A phenylalanine on a loop, with a second phenylalanine right beside it, marks this site on a chalcone isomerase domain-containing protein from Gammaproteobacteria. The binder is an 86-residue miniprotein that meets the site with its β-strands and loops. All structures and outcomes here come from computation, and no affinity has been measured.

Target sequence: MIKRALVLGTMLFACGNAVAGSEISGVNLPDSITLQDKVLSFNGAGVRSKFFIDLYVGSLFTVGQVDQASKVIDSDQPAAIRLNITSGMITSEKMTDAMNEGFDRATDGDSASIADSIKEFIATFEEPIQEGDQFTLLSVPGEGVISYKNGKQLSVTRGETFRKAVMAIWLGKNPTDKGLKEDMLEG

Starting binder: SLENYEPTETWVKELKNEDGEVVIYLVQTVLKNKDTGEEKYRLSRYDRDLDTGELTLITSVIVNDESEGLVNPDTGEVSPELLAQQ

Structure prediction before any mutation:
Amino acid sequence: MIKRALVLGTMLFACGNAVAGSEISGVNLPDSITLQDKVLSFNGAGVRSKFFIDLYVGSLFTVGQVDQASKVIDSDQPAAIRLNITSGMITSEKMTDAMNEGFDRATDGDSASIADSIKEFIATFEEPIQEGDQFTLLSVPGEGVISYKNGKQLSVTRGETFRKAVMAIWLGKNPTDKGLKEDMLEG
Amino acid sequence: SLENYEPTETWVKELKNEDGEVVIYLVQTVLKNKDTGEEKYRLSRYDRDLDTGELTLITSVIVNDESEGLVNPDTGEVSPELLAQQ
Repeated sequence: MIKRALVLGTMLFACGNAVAGSEISGVNLPDSITLQDKVLSFNGAGVRSKFFIDLYVGSLFTVGQVDQASKVIDSDQPAAIRLNITSGMITSEKMTDAMNEGFDRATDGDSASIADSIKEFIATFEEPIQEGDQFTLLSVPGEGVISYKNGKQLSVTRGETFRKAVMAIWLGKNPTDKGLKEDMLEG
Repeated sequence: SLENYEPTETWVKELKNEDGEVVIYLVQTVLKNKDTGEEKYRLSRYDRDLDTGELTLITSVIVNDESEGLVNPDTGEVSPELLAQQ
């Protein structure tokens, strides 16, 4: 009896269209979150992997449903990206390195004008990271990014250019993970 | 050259058919340079014969972060480009 391994692989990829109130990799995906008195609805989520190993679940929360990165990056509406750590492979050092690489990609290597903001933002990841940790990055157009770890606000980093660069790490033209970008945008 | 690299962690992902039987093992070993701390990864795919339980090594490659996107994380399929670089 021949089993179709491709069907199994397809079913694993089909979880990329996550539904509000569902679960991915043991991570609950709430229908909405409220931060700074802003109610944001679940838009999409996916898994960031290092080859075969799942590193985190990334999710996007928005005011209205969006299917294009510009409706987040160039919008006057708030949005949030949430990272739920799913692997013990993630350390503070590795996350810091990944964020610096993400900014380099997001700015095409031209990040000097936001260097101080990047340094302040990256401090969000300085404390030891454990499997089960949650980071939430609230984008507030015209103001900046408010960073949370496990529900605790850690920083407010101002700047519109900086805000766009943070969101572009996941949603930009050169994202960290193209599959995750598609999944966040209901791909 | 892998002369100064040593294996540190090994991770195994099981791919199952609709009956819950394992048909593929995907194996990832972190290789860490003793002198520099540089990391590489040994990625292997084994197919499991459902009748005999025998494992067949299908691919084994050494990769680094620059190889992301050249390996399918859900099937273990390796691009022809990456195979040619081995």

The target's two phenylalanines, Phe51 and Phe52, lie between Lys50 and Ile53. At the start, binder residues Tyr41, Val63 and Ser67 rest against Phe51, Leu26 and Val71 against Phe52, and Leu43 against both. The binder's Trp11 covers target Ile53 and Met89, and its Gln28 hydrogen-bonds to the backbone of Lys50 and Phe52. Around them, binder Glu39, Asp65 and Glu68 form salt bridges with target Lys94, Lys50 and Arg48, respectively.

Every replacement is made in the binder. Each trial is compared with the parent sequence, the best design up to that point, and only an improvement is carried forward.

## Trial 1: Positions 65, 72 and 74

With glutamate in place of Asp65, tyrosine in place of Asn72 and lysine in place of Asp74, the design is expected to be a much weaker binder. Of these loop residues, Asp65 pairs with target Lys50, while the others only graze the target. The variant has no reliable modelled pose, so its contacts are unknown and no single replacement can be blamed.

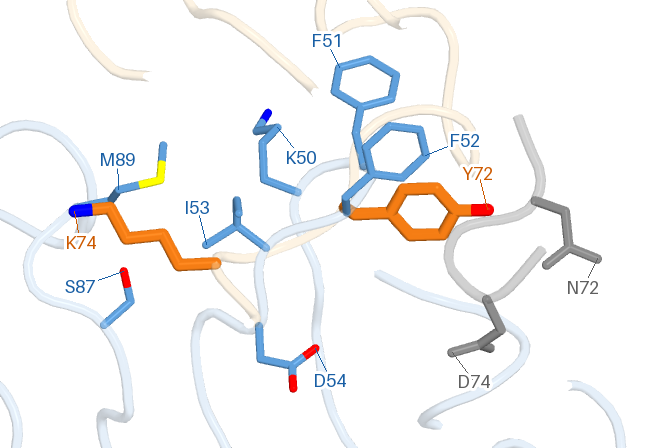
Tyrosine in place of Asn72 and lysine in place of Asp74, overlaid on the parent pose near target Phe51, Phe52 and Ile53, with old side chains gray, new ones orange and target residues blue. The close-ups each come from a single predicted structure, whose polar contacts are dashed; a bond that most other predictions lack is treated as absent in the text.

## Trial 2: Position 43

Alanine in place of Leu43 has a strongly negative predicted effect. From the third strand, the leucine touches both target Phe51 and Phe52, and without it no dependable complex emerges. Alanine's lone methyl group probably leaves a gap beneath the two rings.

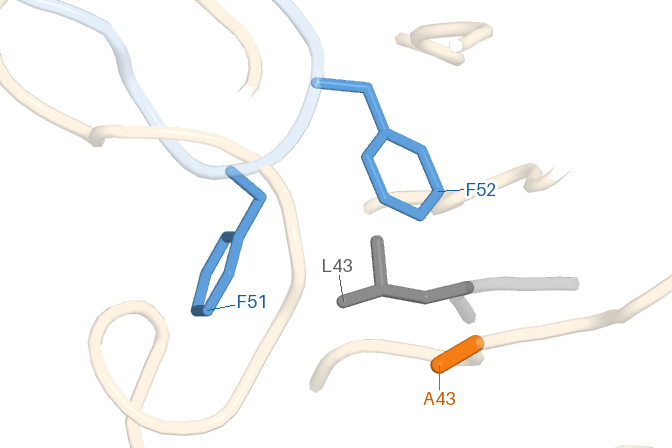
Alanine in place of Leu43, overlaid on the parent pose beside target Phe51 and Phe52.

## Trial 3: Position 67

Glutamine in place of Ser67 gives a better predicted binder and joins the parent sequence. The serine, in a loop, lies against target Phe51, whereas the glutamine only brushes that ring in a shifted pose. The contacts do not explain the gain.

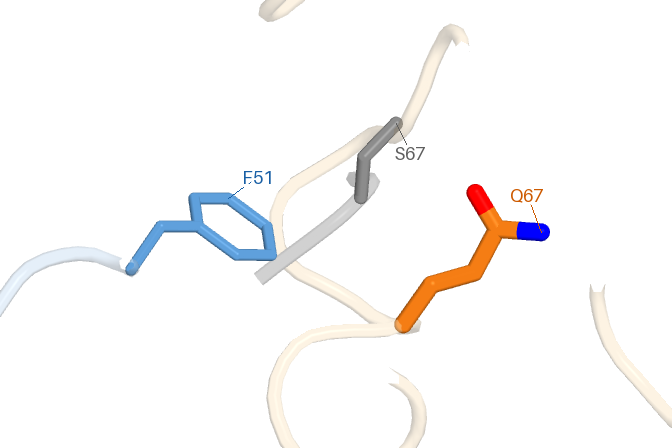
Glutamine in place of Ser67, beside target Phe51.

## Trial 4: Position 11

Tyrosine in place of Trp11 leaves predicted binding about the same, so tryptophan stays. On the first strand, the tryptophan covers target Ile53, Gly88 and Met89. Tyrosine keeps Ile53 and Met89 as the pose moves, suggesting that a smaller aromatic ring is enough for this nonpolar patch.

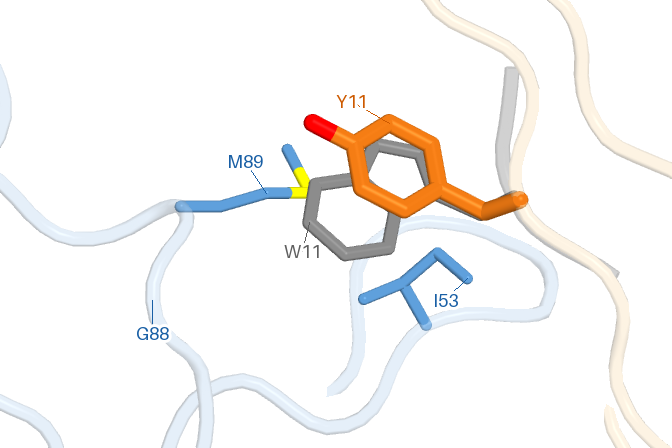
Tyrosine in place of Trp11, with target Ile53, Gly88 and Met89.

## Trial 5: Position 17

For tryptophan in place of Asn17, the predicted effect is neutral, and the parent sequence stands. The first-strand asparagine skims target Ala5, but the tryptophan finds no lasting partner for its large ring. The pose shifts and binder Val71 gains contact with target Phe51, without evident benefit.

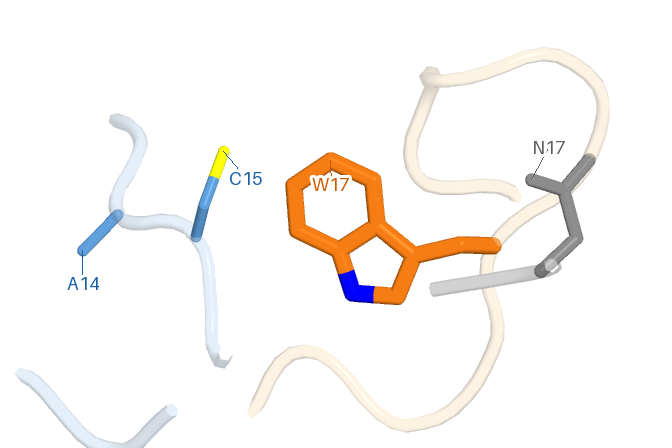
Tryptophan in place of Asn17 near target Ala14 and Cys15, with the parent overlaid on the new pose.

## Trial 6: Position 24

Valine in place of Ile24 makes little difference to the prediction and is not kept. Neither side chain at this second-strand position consistently touches the target, which may be why losing a carbon matters so little.

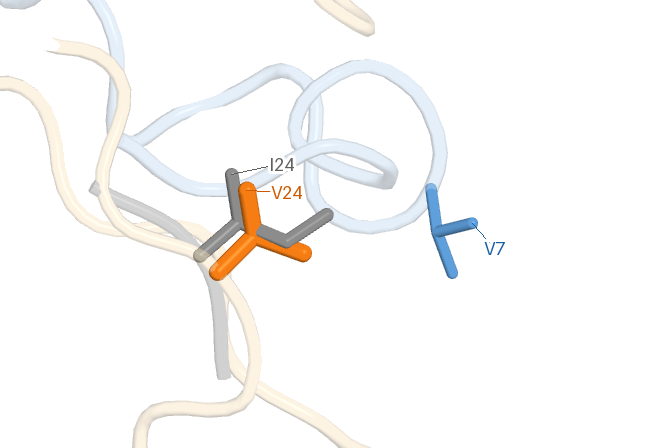
Valine in place of Ile24, with target Val7.

## Trial 7: Position 13

With glutamine in place of Lys13, the design is expected to be a weaker binder. The lysine reaches from the first strand to lie against target Phe52, while glutamine, in an altered pose, hardly meets it. Lysine has a long hydrocarbon stem beneath its charge, and the shorter amide may cover the ring less well.

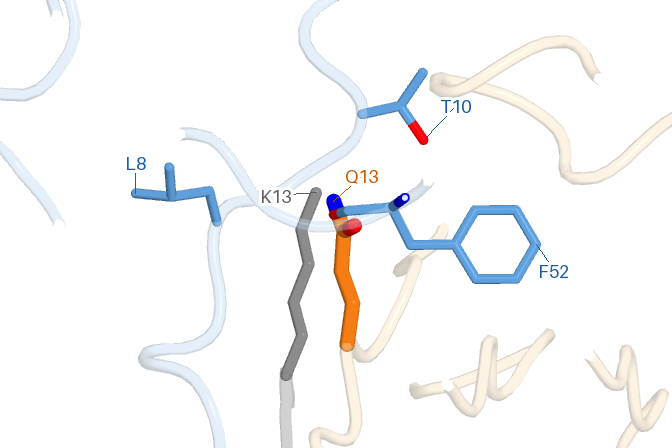
Glutamine in place of Lys13, with target Leu8, Thr10 and Phe52.

## Trial 8: Positions 27, 68 and 76

Isoleucine in place of Val27, methionine in place of Glu68 and asparagine in place of Gly76 yield a far poorer predicted binder. Val27 on the second strand and Gly76 in a loop only graze target Phe52. Glu68, also in a loop, pairs with target Arg48 and touches Phe51, though it sits near the like-charged Asp177. Methionine cannot keep that salt bridge, but with three changes and no trustworthy pose, the cause remains open.

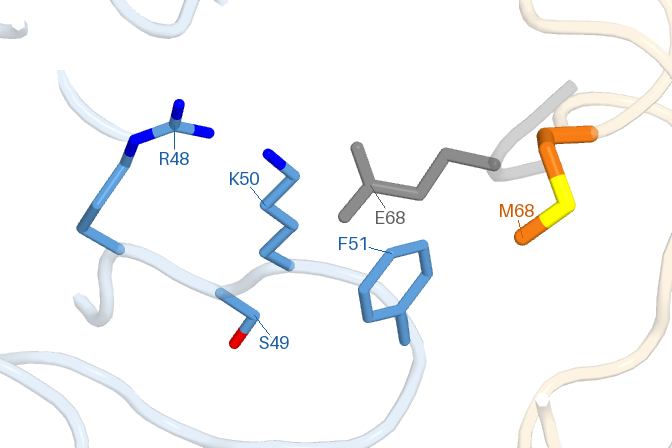
Methionine in place of Glu68, with target Arg48, Ser49, Lys50 and Phe51.

## Trial 9: Positions 13, 17 and 28

This trial puts tyrosine in place of Lys13, aspartate in place of Asn17 and aspartate in place of Gln28, and the predicted effect is strongly negative. In the parent sequence, Lys13 rests on target Phe52, Asn17 skims Ala5, and Gln28 hydrogen-bonds to the target backbone. The variant cannot be placed reliably. Burying a charge at position 28, on the second strand, could be costly, although that replacement is not tested alone.

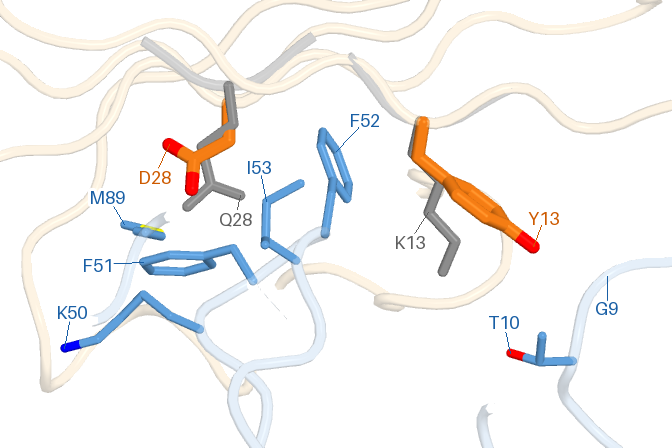
Aspartate in place of Gln28 and tyrosine in place of Lys13, overlaid on the parent pose near target Lys50 through Ile53.

## Trial 10: Position 72

Aspartate in place of Asn72 is expected to bind about as well and is not adopted. Although the pose moves, both loop residues make only glancing contact with target Phe52. The position seems peripheral enough to tolerate a charge.

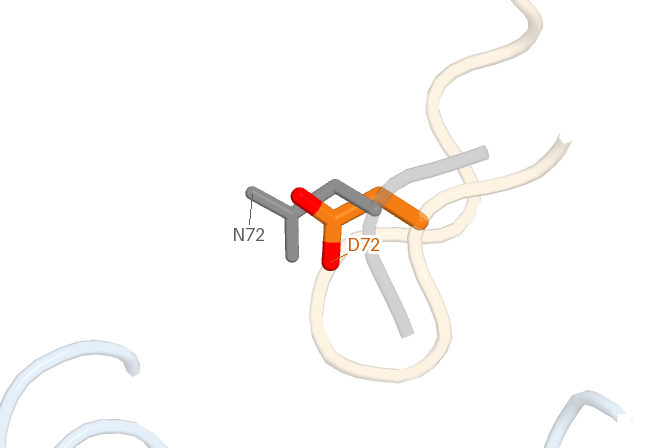
Aspartate in place of Asn72, with no target residue near enough to show.

## Trial 11: Position 67

Leucine in place of Gln67 makes a poorer predicted binder. Where glutamine brushes target Phe51, leucine presses against both phenylalanines, and the shifted pose brings binder Gln28 onto Phe51 and Pro73 onto Phe52. However, the salt bridges from binder Asp65 to target Lys50 and from binder Glu68 to target Arg48 disappear. The added nonpolar contact apparently fails to repay what the rearrangement costs.

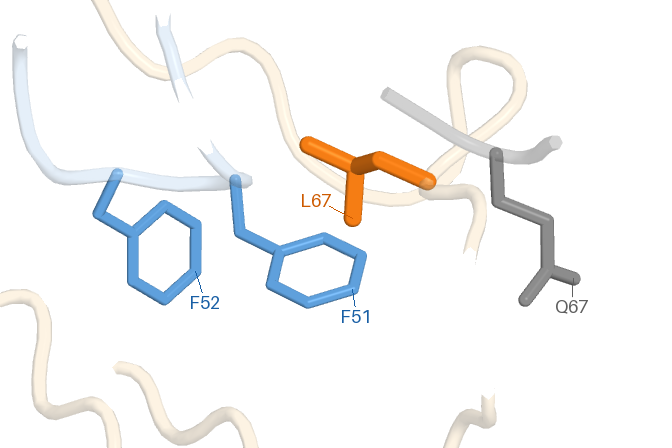
Leucine in place of Gln67, with target Phe51 and Phe52.

## Trial 12: Positions 13, 28 and 73

With histidine in place of Lys13, leucine in place of Gln28 and tryptophan in place of Pro73, a much weaker binder is expected. These remove the lysine lying on target Phe52, the amide bonded to the target backbone, and a loop proline at the fringe of both phenylalanines. No credible pose results, and the three effects cannot be separated.

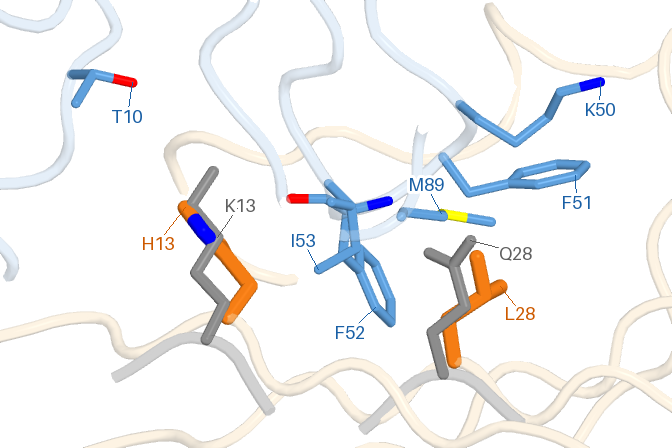
Leucine in place of Gln28 and histidine in place of Lys13, overlaid on the parent pose near target Lys50 through Ile53.

## Trial 13: Position 50

Methionine in place of the binder's Leu50 has essentially no predicted effect, so leucine remains. The pose shifts, but neither residue in this loop holds a contact with the target.

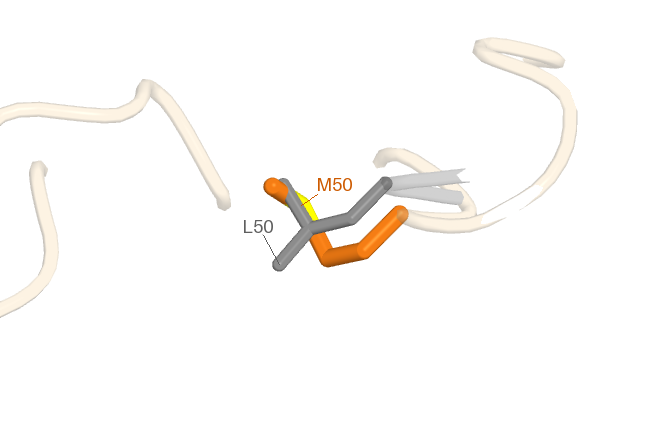
Methionine in place of Leu50, with the parent overlaid on the new pose and no target residue in range.

## Trial 14: Positions 13, 23 and 67

Leucine in place of Lys13, leucine in place of Val23 and methionine in place of Gln67 produce a much poorer predicted binder. In the parent sequence, Lys13 lies on target Phe52, while Val23 and Gln67 lightly touch Ala5 and Phe51, respectively. The variant's pose is too uncertain to interpret. Positions 13 and 67 are both sensitive to single replacements, so either might contribute.

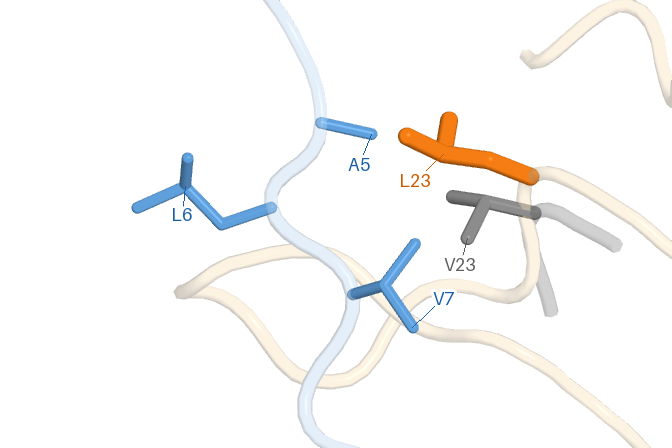
Leucine in place of Val23, overlaid on the parent pose near target Ala5, Leu6 and Val7.

## Trial 15: Position 28

With methionine in place of Gln28, the design is expected to be a stronger binder and becomes the parent sequence. Glutamine's hydrogen bonds to the target backbone give way to packing against Lys50, Phe51, Phe52, Ile53 and Met89. A flexible, nonpolar side chain plausibly suits these largely hydrophobic surroundings better than an amide.

As the pose adjusts, binder Lys13 and Glu68 gain hydrogen bonds to the backbone of target Phe52 and Phe51, respectively. Glu68 loses its salt bridge with target Arg48, and binder Val71 moves from Phe52 to Phe51.

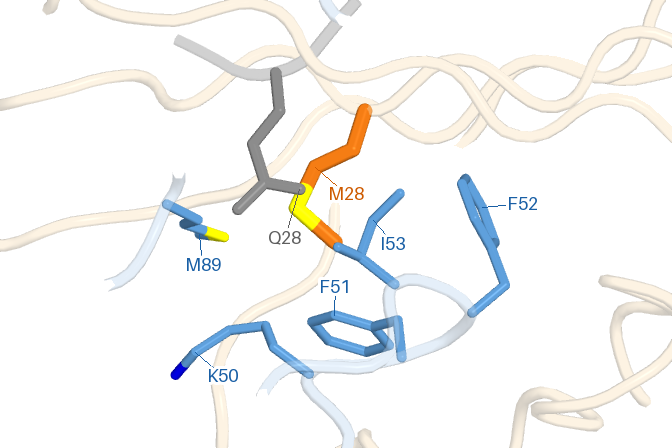
Methionine in place of Gln28, with target Lys50, Phe51, Phe52, Ile53 and Met89.

## Trial 16: Position 13

For glutamate in place of Lys13, the predicted effect is large and negative. Glutamate still touches target Phe52 but loses the hydrogen bond to its backbone, and in the shifted pose binder Met28 parts from target Lys50 and Ile53. Unlike lysine, a carboxylate cannot donate a hydrogen bond. Since glutamine also falls short here, both reach and positive charge may matter.

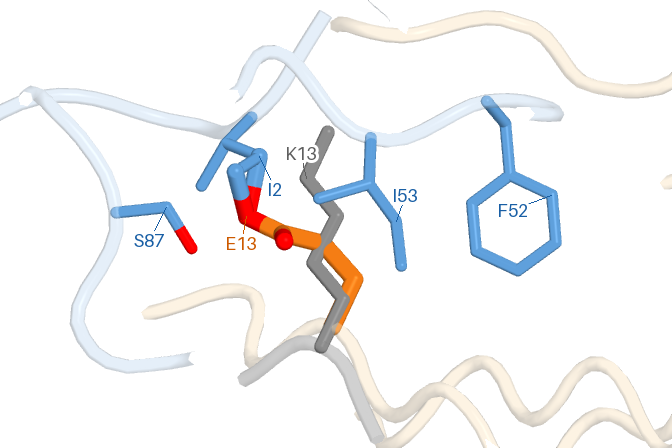
Glutamate in place of Lys13 near target Phe52, Ile53 and Ser87, with the parent overlaid on the new pose.

## Trial 17: Position 11

Tyrosine in place of Trp11, now alongside Met28, is again neutral in the prediction and is not kept. Despite a shift in pose, either ring covers target Ile53, Gly88 and Met89, so tryptophan's extra bulk appears unnecessary.

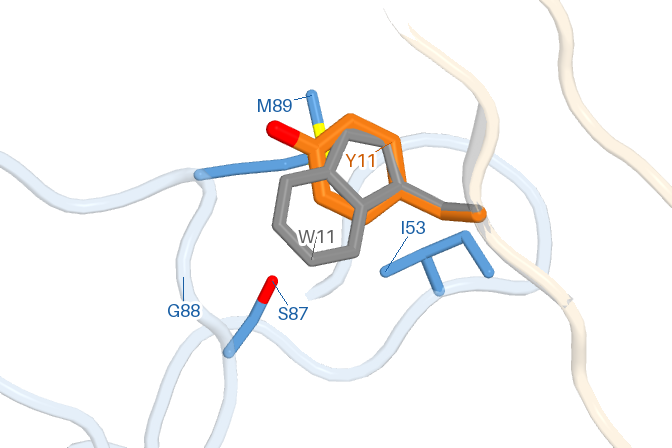
Tyrosine in place of Trp11 near target Ile53, Gly88 and Met89, with the parent overlaid on the new pose.

## Trial 18: Positions 9, 11 and 71

Glycine in place of Glu9, phenylalanine in place of Trp11 and leucine in place of Val71 together give a better predicted binder, and all are kept. Glycine gives up the first-strand glutamate's salt bridge with target Lys94, which pairs with binder Glu39 instead. Phenylalanine preserves the contacts with target Ile53, Gly88 and Met89. Whereas the valine rests on target Phe51, the leucine only grazes Phe52.

In the new pose, binder Tyr41 hydrogen-bonds to target Lys50 and binder Pro73 settles against Phe52, while Lys13 loses its hydrogen bond to the target backbone. The gain cannot be assigned to any one replacement.

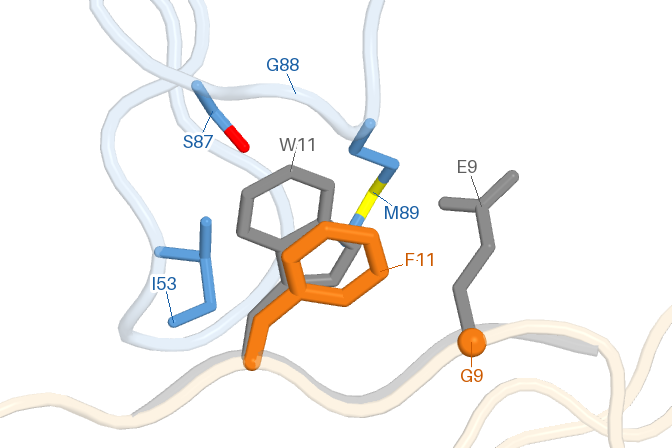
Phenylalanine in place of Trp11 and glycine in place of Glu9 near target Ile53, Gly88 and Met89, with the parent overlaid on the new pose.

## What the predictions favor

The best design overall comes from trial 18 and differs from the start by Gly9, Phe11, Met28, Gln67 and Leu71. It is a far better predicted binder than the starting design, with a confidently modelled interface.

Final binder: SLENYEPTGTFVKELKNEDGEVVIYLVMTVLKNKDTGEEKYRLSRYDRDLDTGELTLITSVIVNDEQEGLLNPDTGEVSPELLAQQ

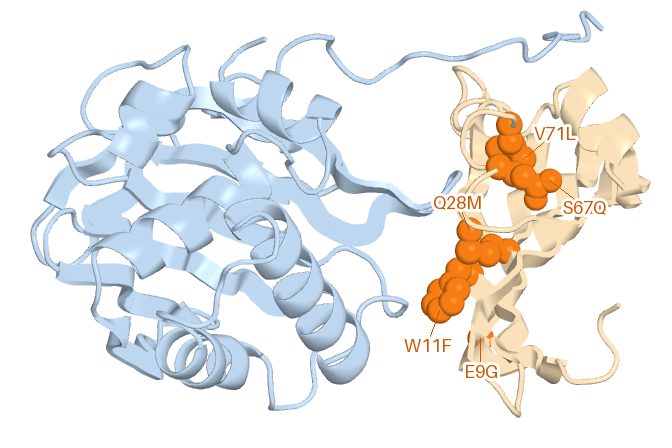
The whole final complex, with the target pale blue, the binder pale orange and side chains that differ from the start as orange spheres.

The predictions favor a largely nonpolar cradle for target Phe51 and Phe52, built from binder Leu26, Met28, Tyr41, Leu43, Val63 and Pro73. Position 43 appears to need hydrophobic bulk, and position 28 does better with methionine than glutamine. Lysine is preferred at 13, alongside target Phe52, and glutamine outperforms serine and leucine at 67. Position 11 accepts aromatic rings of different sizes over target Ile53 and Met89.

Around this core, binder Asp19, Glu39 and Asp65 offer negative charges to target Arg4, Lys94 and Lys50, respectively, and Glu68 bonds to the backbone of Phe51. Binder Leu15 and Asn17 add contacts with target Leu8 and Leu6. These outer interactions appear in the final model, but their individual worth is untested.

The predictions argue against cutting Leu43 down to alanine, neutralizing or reversing the charge at 13, and adding hydrophobic contact at 67 at the expense of nearby salt bridges. They give little reward for single replacements at positions that scarcely reach the target, such as 24, 50 and 72.